User: The target is a PIN family toxin from a Pseudomonadota toxin-antitoxin system.

Target sequence: MRIVVDTNVFVSAALKDKSLPSIALHLTTQRAVLLKSVATEKQLLEVIARPYLASLIAAATSDWFKQLMAKAELVSITEKIAACRDTTDDKFLELAVNGHADFILTGDADLLVLNPFRGIPIVAPATFVQGASR

Starting nanobody, numbered sequentially: QVQLVESGGGSVQPGESLRLSCQASGRLSDIEALAWYRQAPGKQRELVARIHGEFLRRYGDSAWGRFTISRDNTRNTVYLQMTSLNVEDTAVYYCNGDLDFFASPGSEDGYWGRGTQVTVSS

Modelled complex:
């Protein structure tokens, strides 16, 4: 199974241990192949390095995210997607389509409203944890 | 061994609807990944729809927007609801399953039904 994870799921998991985003992130990254693009990896690393967030995120969690990115499968983006109200979110759809993702994990309403996108499910952390608790 | 048996195939006219059923011999709730595949003559077998657990649904390009996969564990049955059928939907439709939620169904190692024929013609 191949997955795309929205940057906001990583941030939410980092800020609140044992939250639904944290549980979903652990389940998916232990059992599935995490996908990345140049753009999605860059965004994550920049966001967790912002001074406000860096002061709130444990060093071990930041190191864990860097390890996840190092092991993630890099996908080349050949087909561009323009579907989101916030165009900065198009990168997750591009990654999912070009990487043949099985689903996108996000809490962002602007992505969730597009579910399913070209047959690819877009799922909230709460929904995933409730349904996949095995 | 789990056995999967498809039914509900038949002949229909373009634009009509059809519902396929796949009955499991064991407990369907033990099968975490379920799929419908199809194969038309001279073509490769292709994904139609997939469900992981009871919620995570993925559709192939040809099915997206027209077909719906569902499961009813109390009836040990998985369904494919097909609408707006066209002649390109003519194929043998196969039920497939795997015990692992994170499996990629459609491999030769999964549980496969024998298929049910769907024919769309005027």
């Amino acid at each position: 199974m191949r997955i795309v994870v929205d940057t906001n799921v990583f941030v939410s998991a980092a800020l609140k241990d044992k939250s639904l985003p944290s549980i979903a992130l652990h389940l998916t990254t232990q059992r599935a192949v995490l996908l990345k693009s140049v753009a999605t990896e860059k965004q994550l690393l920049e966001v967790i390095a912002r001074p406000y967030l860096a002061s709130l995120i444990a060093a071990a969690t930041s190191d864990w995210f860097k390890q996840l990115m190092a092991k993630a499968e890099l996908v080349s983006i050949t087909e561009k997607i323009a579907a989101c109200r916030d165009t900065t979110d198009d990168k997750f759809l591009e990654l999912a389509v070009n990487g043949h993702a099985d689903f996108i994990l996000t809490g962002d309403a602007d992505l969730l409203v597009l579910n399913p996108f070209r047959g690819i499910p877009i799922v909230a952390p709460a929904t995933f944890v409730q349904g996949a608790s095995r | 061994q789990v056995q999967l048996v498809e039914s509900g195939g038949g002949s229909v006219q373009p634009g009509e609807s059809l519902r396929l059923s796949c009955q499991a011999s064991g407990r369907l709730s033990d099968i975490e990944a379920l799929a419908w595949y199809r194969q038309a003559p001279g073509k490769q077998r292709e994904l139609v729809a997939r469900i992981h657990g009871e919620f995570l649904r993925r559709y192939g390009d040809s099915a997206w927007g027209r077909f719906t996969i569902s499961r009813d564990n109390t009836r040990n049955t998985v369904y494919l609801q097909m609408t707006s059928l066209n002649v390109e939907d003519t194929a043998v439709y196969y039920c497939n399953g795997d015990l692992d939620f994170f499996a990629s169904p459609g491999s030769e190692d999964g549980y496969w039904g024998r298929g049910t024929q769907v024919t769309v013609s005027s």

Reply: All structures here, and all verdicts on whether binding rises, falls or holds, are computed rather than measured.

User: Would the mutant with Leu56→Phe in the nanobody's CDR2 bind more weakly than the starting design, or more strongly?

Reply: More weakly, the predictions say. Leu56 rests against the target's Phe103, Pro121 and Val123. Phenylalanine leaves Pro121 and reaches Thr127, Phe128 and Gly131, which the binder's Phe55 stops touching. Despite new contacts elsewhere, the larger ring seems to crowd out its neighbor.

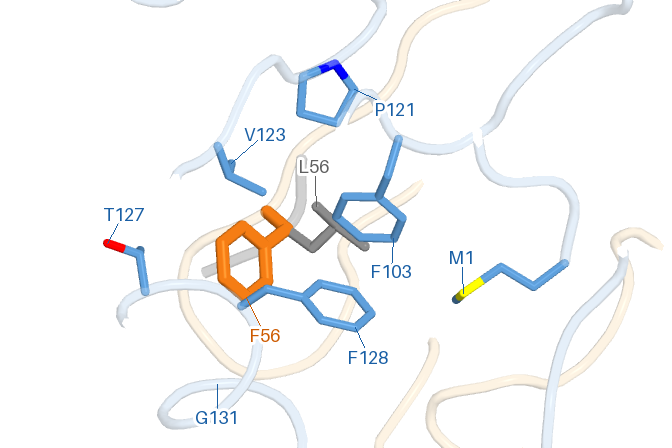
Leu56→Phe near the target's Phe103, Pro121 and Phe128, with the old side chain gray, the new one orange and target residues blue. Throughout, dashed lines are the polar contacts of just the one model drawn; the text goes by what most predictions agree on, which may be fewer bonds.

User: Would Leu56→Met, with Phe102→Gln in CDR3, tighten or loosen the grip?

Reply: Loosen it greatly, by prediction, and no reliable complex emerges. The binder's Phe102 normally lies against the target's Met1, Arg31 and Phe128. Polar glutamine may suit that largely greasy patch poorly, but either swap could be responsible.

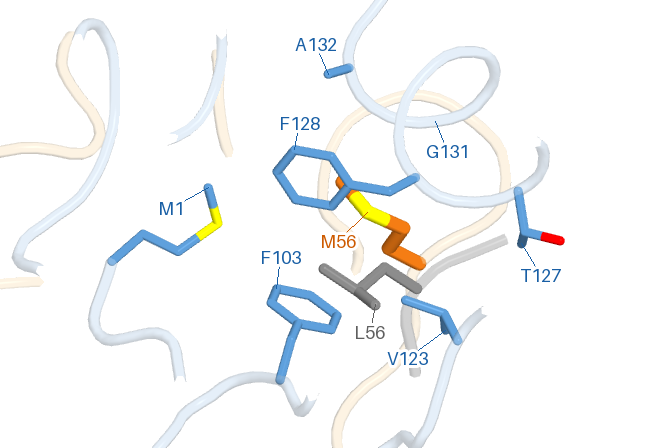
Leu56→Met near the target's Phe103, Val123 and Phe128.

User: Before I order Phe55→Tyr with Phe102→Met, does the pair hurt binding?

Reply: Yes, predicted binding suffers badly, and the mutant cannot be placed with confidence. In the starting design, Phe55 covers the target's Val123 and the helix bearing Thr127, Phe128 and Gly131. A hydroxyl there could be awkward, or position 102 could miss its ring; the two effects can't be separated.

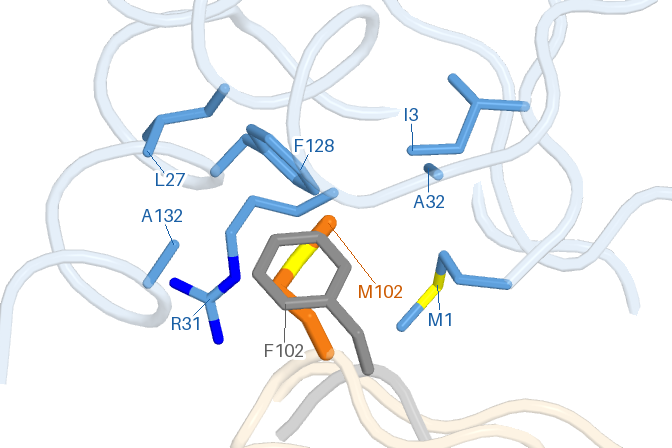
Phe102→Met near the target's Met1, Arg31 and Phe128.

User: Would Arg57→Lys in CDR2 be worth keeping?

Reply: Not especially; computed binding barely changes, so the starting design stays. Both side chains are positive and only graze the target's Gly119 and Pro121.

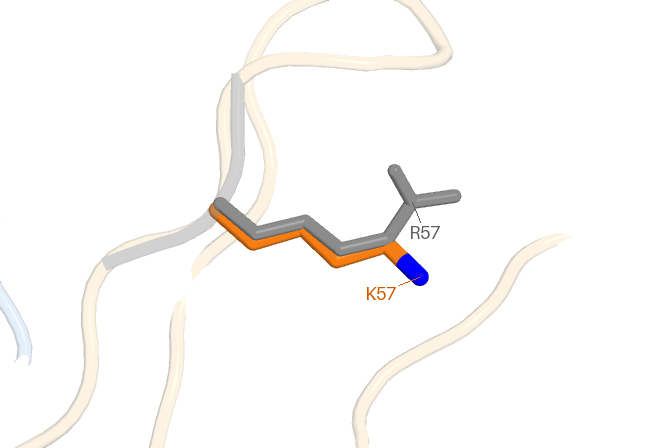
Arg57→Lys, with no target residue close enough to draw.

User: Does a mutant combining His52→Phe, Phe55→Trp and Phe102→Tyr hold on more tightly?

Reply: Seemingly yes, in the model, and it becomes the best design so far. Phe52 keeps histidine's contact with the target's Met1 and adds the target's Asp102. Trp55 covers the same surface as before and hydrogen-bonds to the backbone of Gly131. Tyr102 preserves the old packing, and both it and the binder's Ala103 form backbone hydrogen bonds with Met1, while the binder's Arg58 loses one to the target's Ala101. Aromatic packing with added hydrogen bonds plausibly explains the gain, though no single swap can be credited.

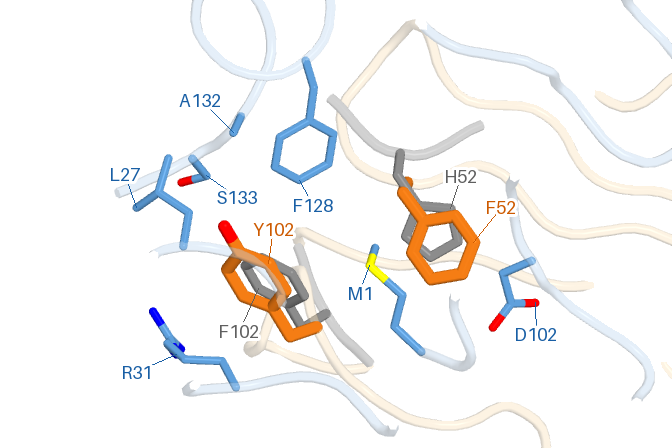
Phe102→Tyr and His52→Phe near the target's Met1, Arg31, Asp102 and Phe128.

User: With Ile31→Leu added in CDR1, would binding be weaker or stronger?

Reply: Stronger, as modelled, making this the best design so far. Neither residue touches the target steadily. The binder's Arg58 regains its hydrogen bond to the backbone of the target's Ala101 but loses its salt bridge to Asp102, a trade that doesn't clearly explain the improvement.

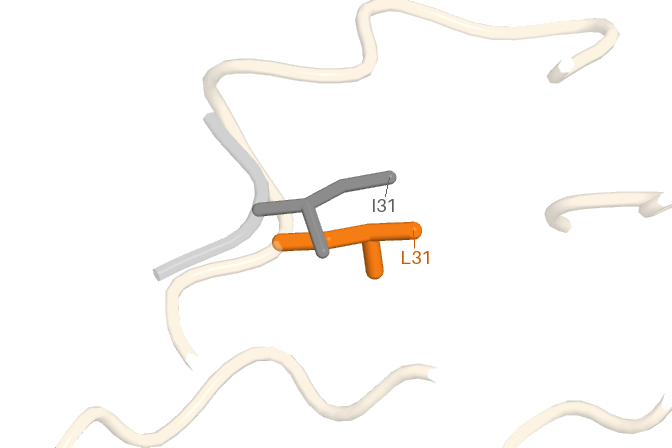
Ile31→Leu, with no target residue near enough to show.

User: Would Phe52→Leu together with Tyr102→Lys tighten the hold or loosen it?

Reply: It is predicted to loosen sharply, leaving no trustworthy binding arrangement. Both swaps remove rings that rest on the target's Met1, and lysine would bring a positive charge near the target's Arg31. Either could contribute.

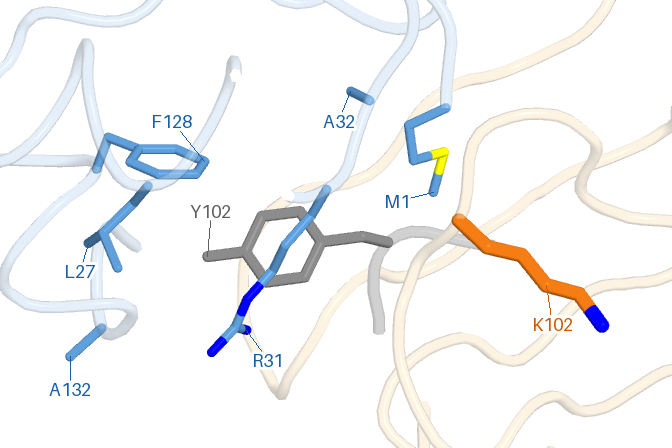
Tyr102→Lys near the target's Met1, Arg31 and Phe128.

User: If I order Glu54→Asp with Arg57→Ile, both in CDR2, does binding suffer?

Reply: No, predicted binding improves, and both swaps join the best design so far. Position 54 has no lasting target contact either way, and Ile57 merely brushes the target's Gly119 and Pro121, as arginine does. The binder's Arg58 recovers its salt bridge with the target's Asp102, so the benefit may be indirect, perhaps through the shape of the loop.

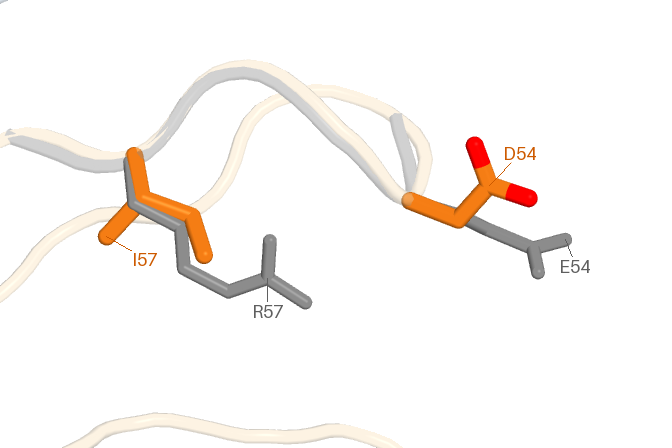
Arg57→Ile and Glu54→Asp, with no target residue within drawing range.

User: Would Leu56→Lys be worth adopting?

Reply: No, computed binding falls steeply, and the model finds no dependable placement. Leucine sits against the target's Phe103 and Pro121, a nonpolar spot where burying a charge is probably costly.

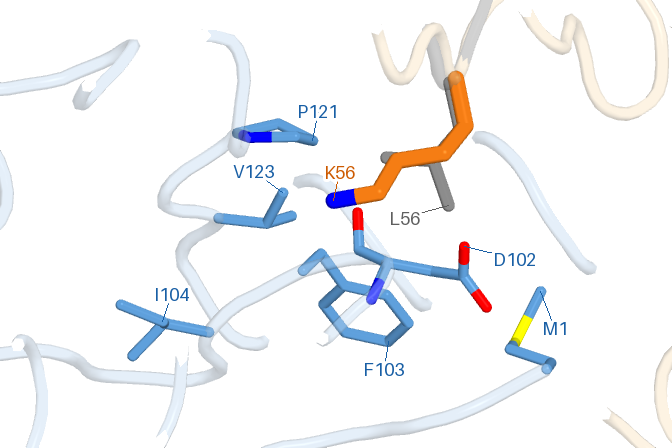
Leu56→Lys laid onto the earlier design's pose, near the target's Phe103, Pro121 and Val123.

User: Does the CDR3 mutant with Ser104→Pro, Pro105→Asp and Glu108→Asp grip more tightly?

Reply: Seemingly not; its predicted grip stays similar, so the swaps are left behind. Ser104 hydrogen-bonds to the backbone of the target's Met1, whereas proline hardly reaches that residue. Positions 105 and 108 stay clear of the target, and the binder's Arg58 gains contact with the target's Ala101. The serine's bond looks dispensable, at least in this combination.

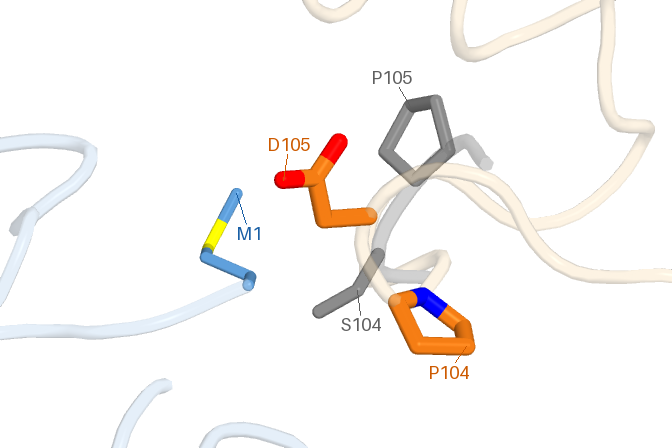
Ser104→Pro and Pro105→Asp, shown with the target's Met1.

User: Would the Arg58→Asn mutant bind more weakly than the best design so far, or more strongly?

Reply: More weakly, according to the predictions. Arg58 now lies against the target's His100, Asp102 and Pro121, hydrogen-bonding to the His100 backbone and forming a salt bridge with Asp102. Asparagine bonds to the backbones of the target's Ala101, Asp102 and Gly119, but gives up His100 and the salt bridge. Those new bonds apparently can't replace a long, positive side chain beside an acidic residue.

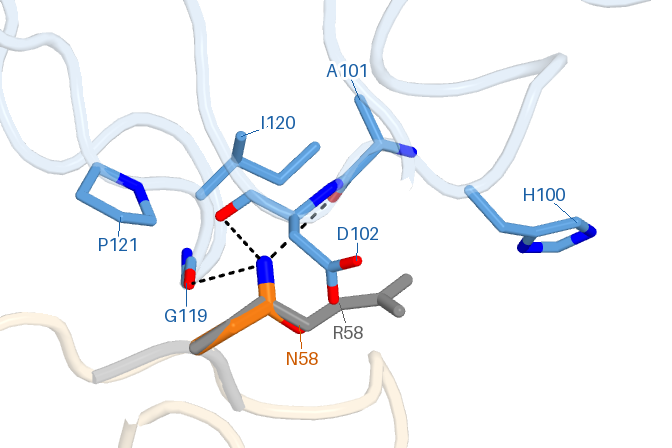
Arg58→Asn near the target's His100, Ala101, Asp102 and Gly119.

User: Would Asp100→Ser in CDR3 tighten or loosen the grip?

Reply: Loosen it, the model suggests. The binder's Asp100 forms a salt bridge with the target's Arg31, while neutral serine makes no steady contact. The missing charge pair is the likely cost.

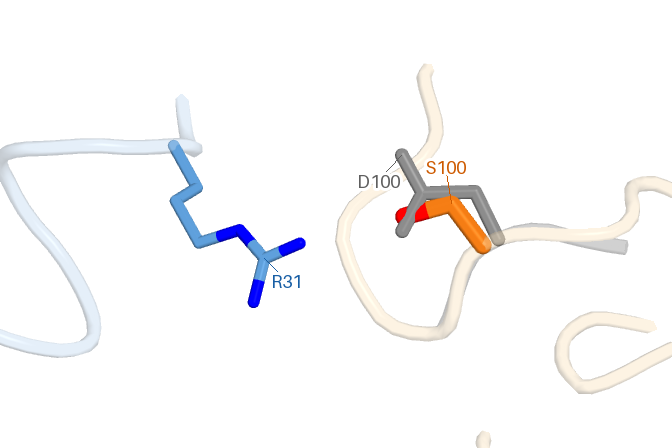
Asp100→Ser, shown with the target's Arg31.

User: Before Ala33→Val with Pro105→Asp goes on the order sheet, does it hurt binding?

Reply: No, it is predicted to be essentially neutral, and the best design so far stands. These positions, in CDR1 and CDR3 respectively, have no stable hold on the target before or after.

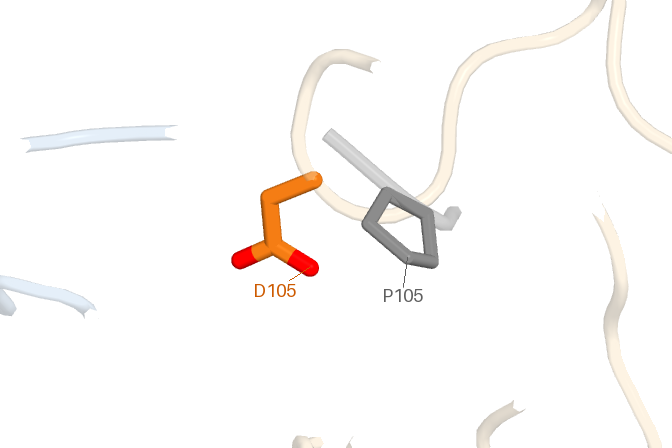
Pro105→Asp, with no target residue close enough to appear.

User: Would Leu56→Phe be worth keeping now that its neighbor is Trp55?

Reply: No, predicted binding declines heavily. Phenylalanine again leaves the target's Pro121 and spreads over Val123, Thr127, Phe128 and Gly131. Trp55 loses Val123 and Phe128 and picks up the target's Gln130, while the binder's Arg58 stops leaning on the target's His100. The adjacent rings appear to compete for one surface, which leucine leaves to position 55.

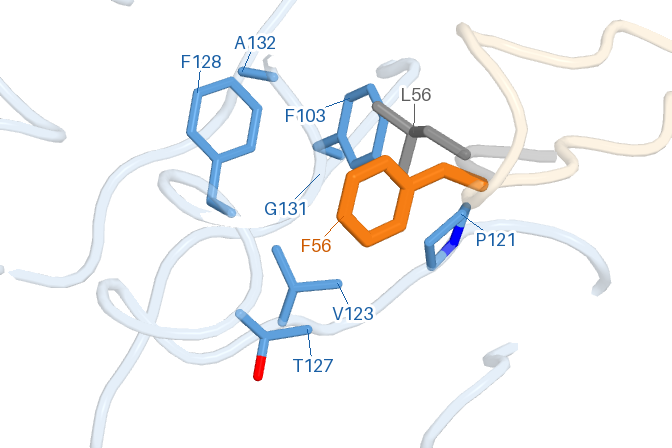
Leu56→Phe near the target's Phe103, Val123 and Phe128.

User: Does the Asp100→Phe mutant hold the target more tightly?

Reply: Seemingly not; its computed grip is far looser. As with serine, the salt bridge to the target's Arg31 disappears with nothing in its place. In addition, the binder's Phe101 loses the target's Phe128, and Tyr102 no longer nestles against Met1 or Phe128. The bulky ring probably disturbs the loop, which would explain the larger penalty.

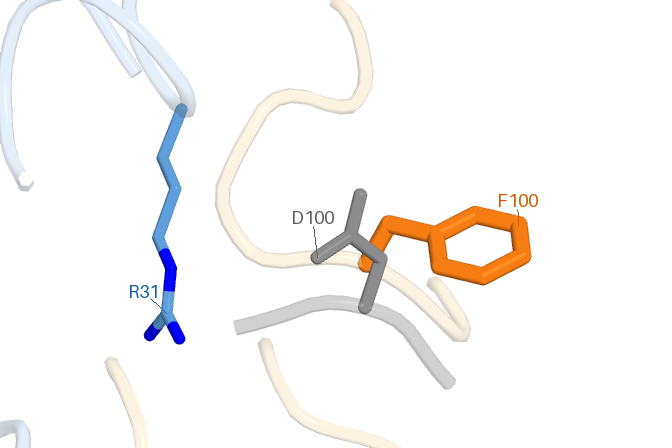
Asp100→Phe, shown with the target's Arg31.

User: Would Gly106→Glu with Glu108→Asp make binding weaker or stronger?

Reply: Probably neither; the predictions are roughly equal, and the swaps aren't kept. This stretch of CDR3 makes no persistent target contact in either version, so the added charge has no evident partner.

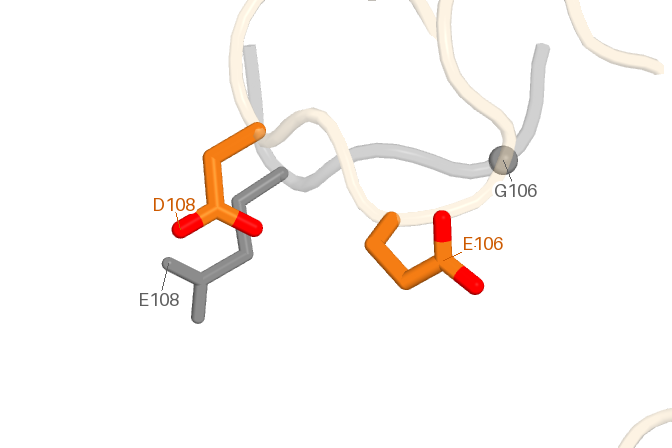
Gly106→Glu and Glu108→Asp, with the old binder laid onto the new pose and no target residue close enough to draw.

User: Would Arg58→Lys tighten or loosen the hold?

Reply: Neither, going by the model, so arginine stays. Lysine keeps the hydrogen bond to the backbone of the target's His100, adds one to Ala101, and still lies against Asp102 and Pro121, though without the salt bridge. Set beside asparagine, this suggests that length and positive charge matter more than that particular bridge.

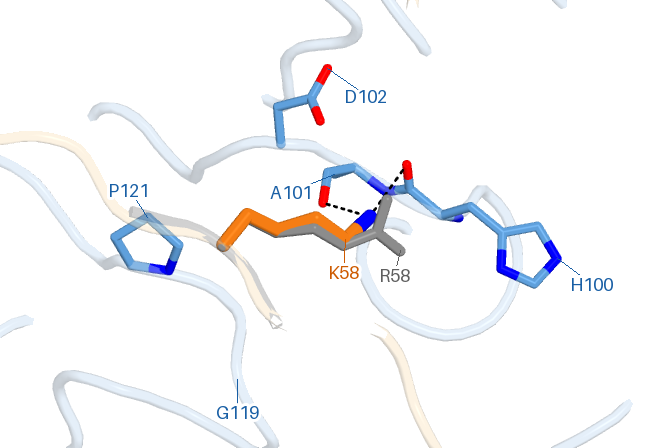
Arg58→Lys near the target's His100, Ala101, Asp102 and Pro121.

User: Which design comes out best overall?

Reply: The one carrying Ile31→Leu, His52→Phe, Glu54→Asp, Phe55→Trp, Arg57→Ile and Phe102→Tyr. It is predicted to bind far better than the starting design, with a confidently modelled interface.

Its sequence is: QVQLVESGGGSVQPGESLRLSCQASGRLSDLEALAWYRQAPGKQRELVARIFGDWLIRYGDSAWGRFTISRDNTRNTVYLQMTSLNVEDTAVYYCNGDLDFYASPGSEDGYWGRGTQVTVSS

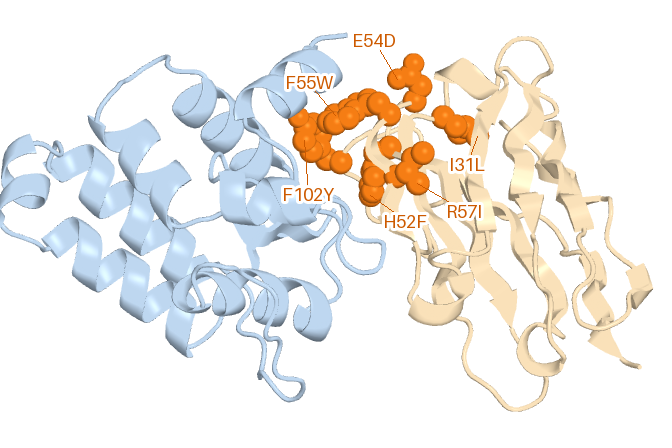
The whole final complex, with the target pale blue, the binder pale orange and side chains that differ from the start as orange spheres.

User: What does this target want from a binder?

Reply: The predictions favor aromatic side chains over the target's Met1, Val123, Phe128 and Gly131, supplied by the binder's Phe52, Trp55, Phe101 and Tyr102. The backbones of Tyr102 and Ala103 also hydrogen-bond with Met1. Binder position 56 does best with leucine, nonpolar and modest in size, against the target's Phe103 and Pro121.

Around that core, they favor an acidic residue at binder position 100, facing the target's Arg31, and arginine or lysine at 58, beside the target's Asp102. Other modelled contacts go untested: the binder's Arg50 pairs with the target's Asp102, its Asp61 pairs with Arg118, and its Tyr59 and Trp64 hold the loop around Gly119.

The predictions argue against phenylalanine or lysine at binder position 56, a short neutral residue at 58, and losing the acid at 100. Every mutant without a ring at 102 also fares very poorly, though each carries another swap. The tested swaps at 104 to 106 and 108 make little difference, while those at 31 and at 54 with 57 suggest that residues with little or no target contact can still improve predicted binding.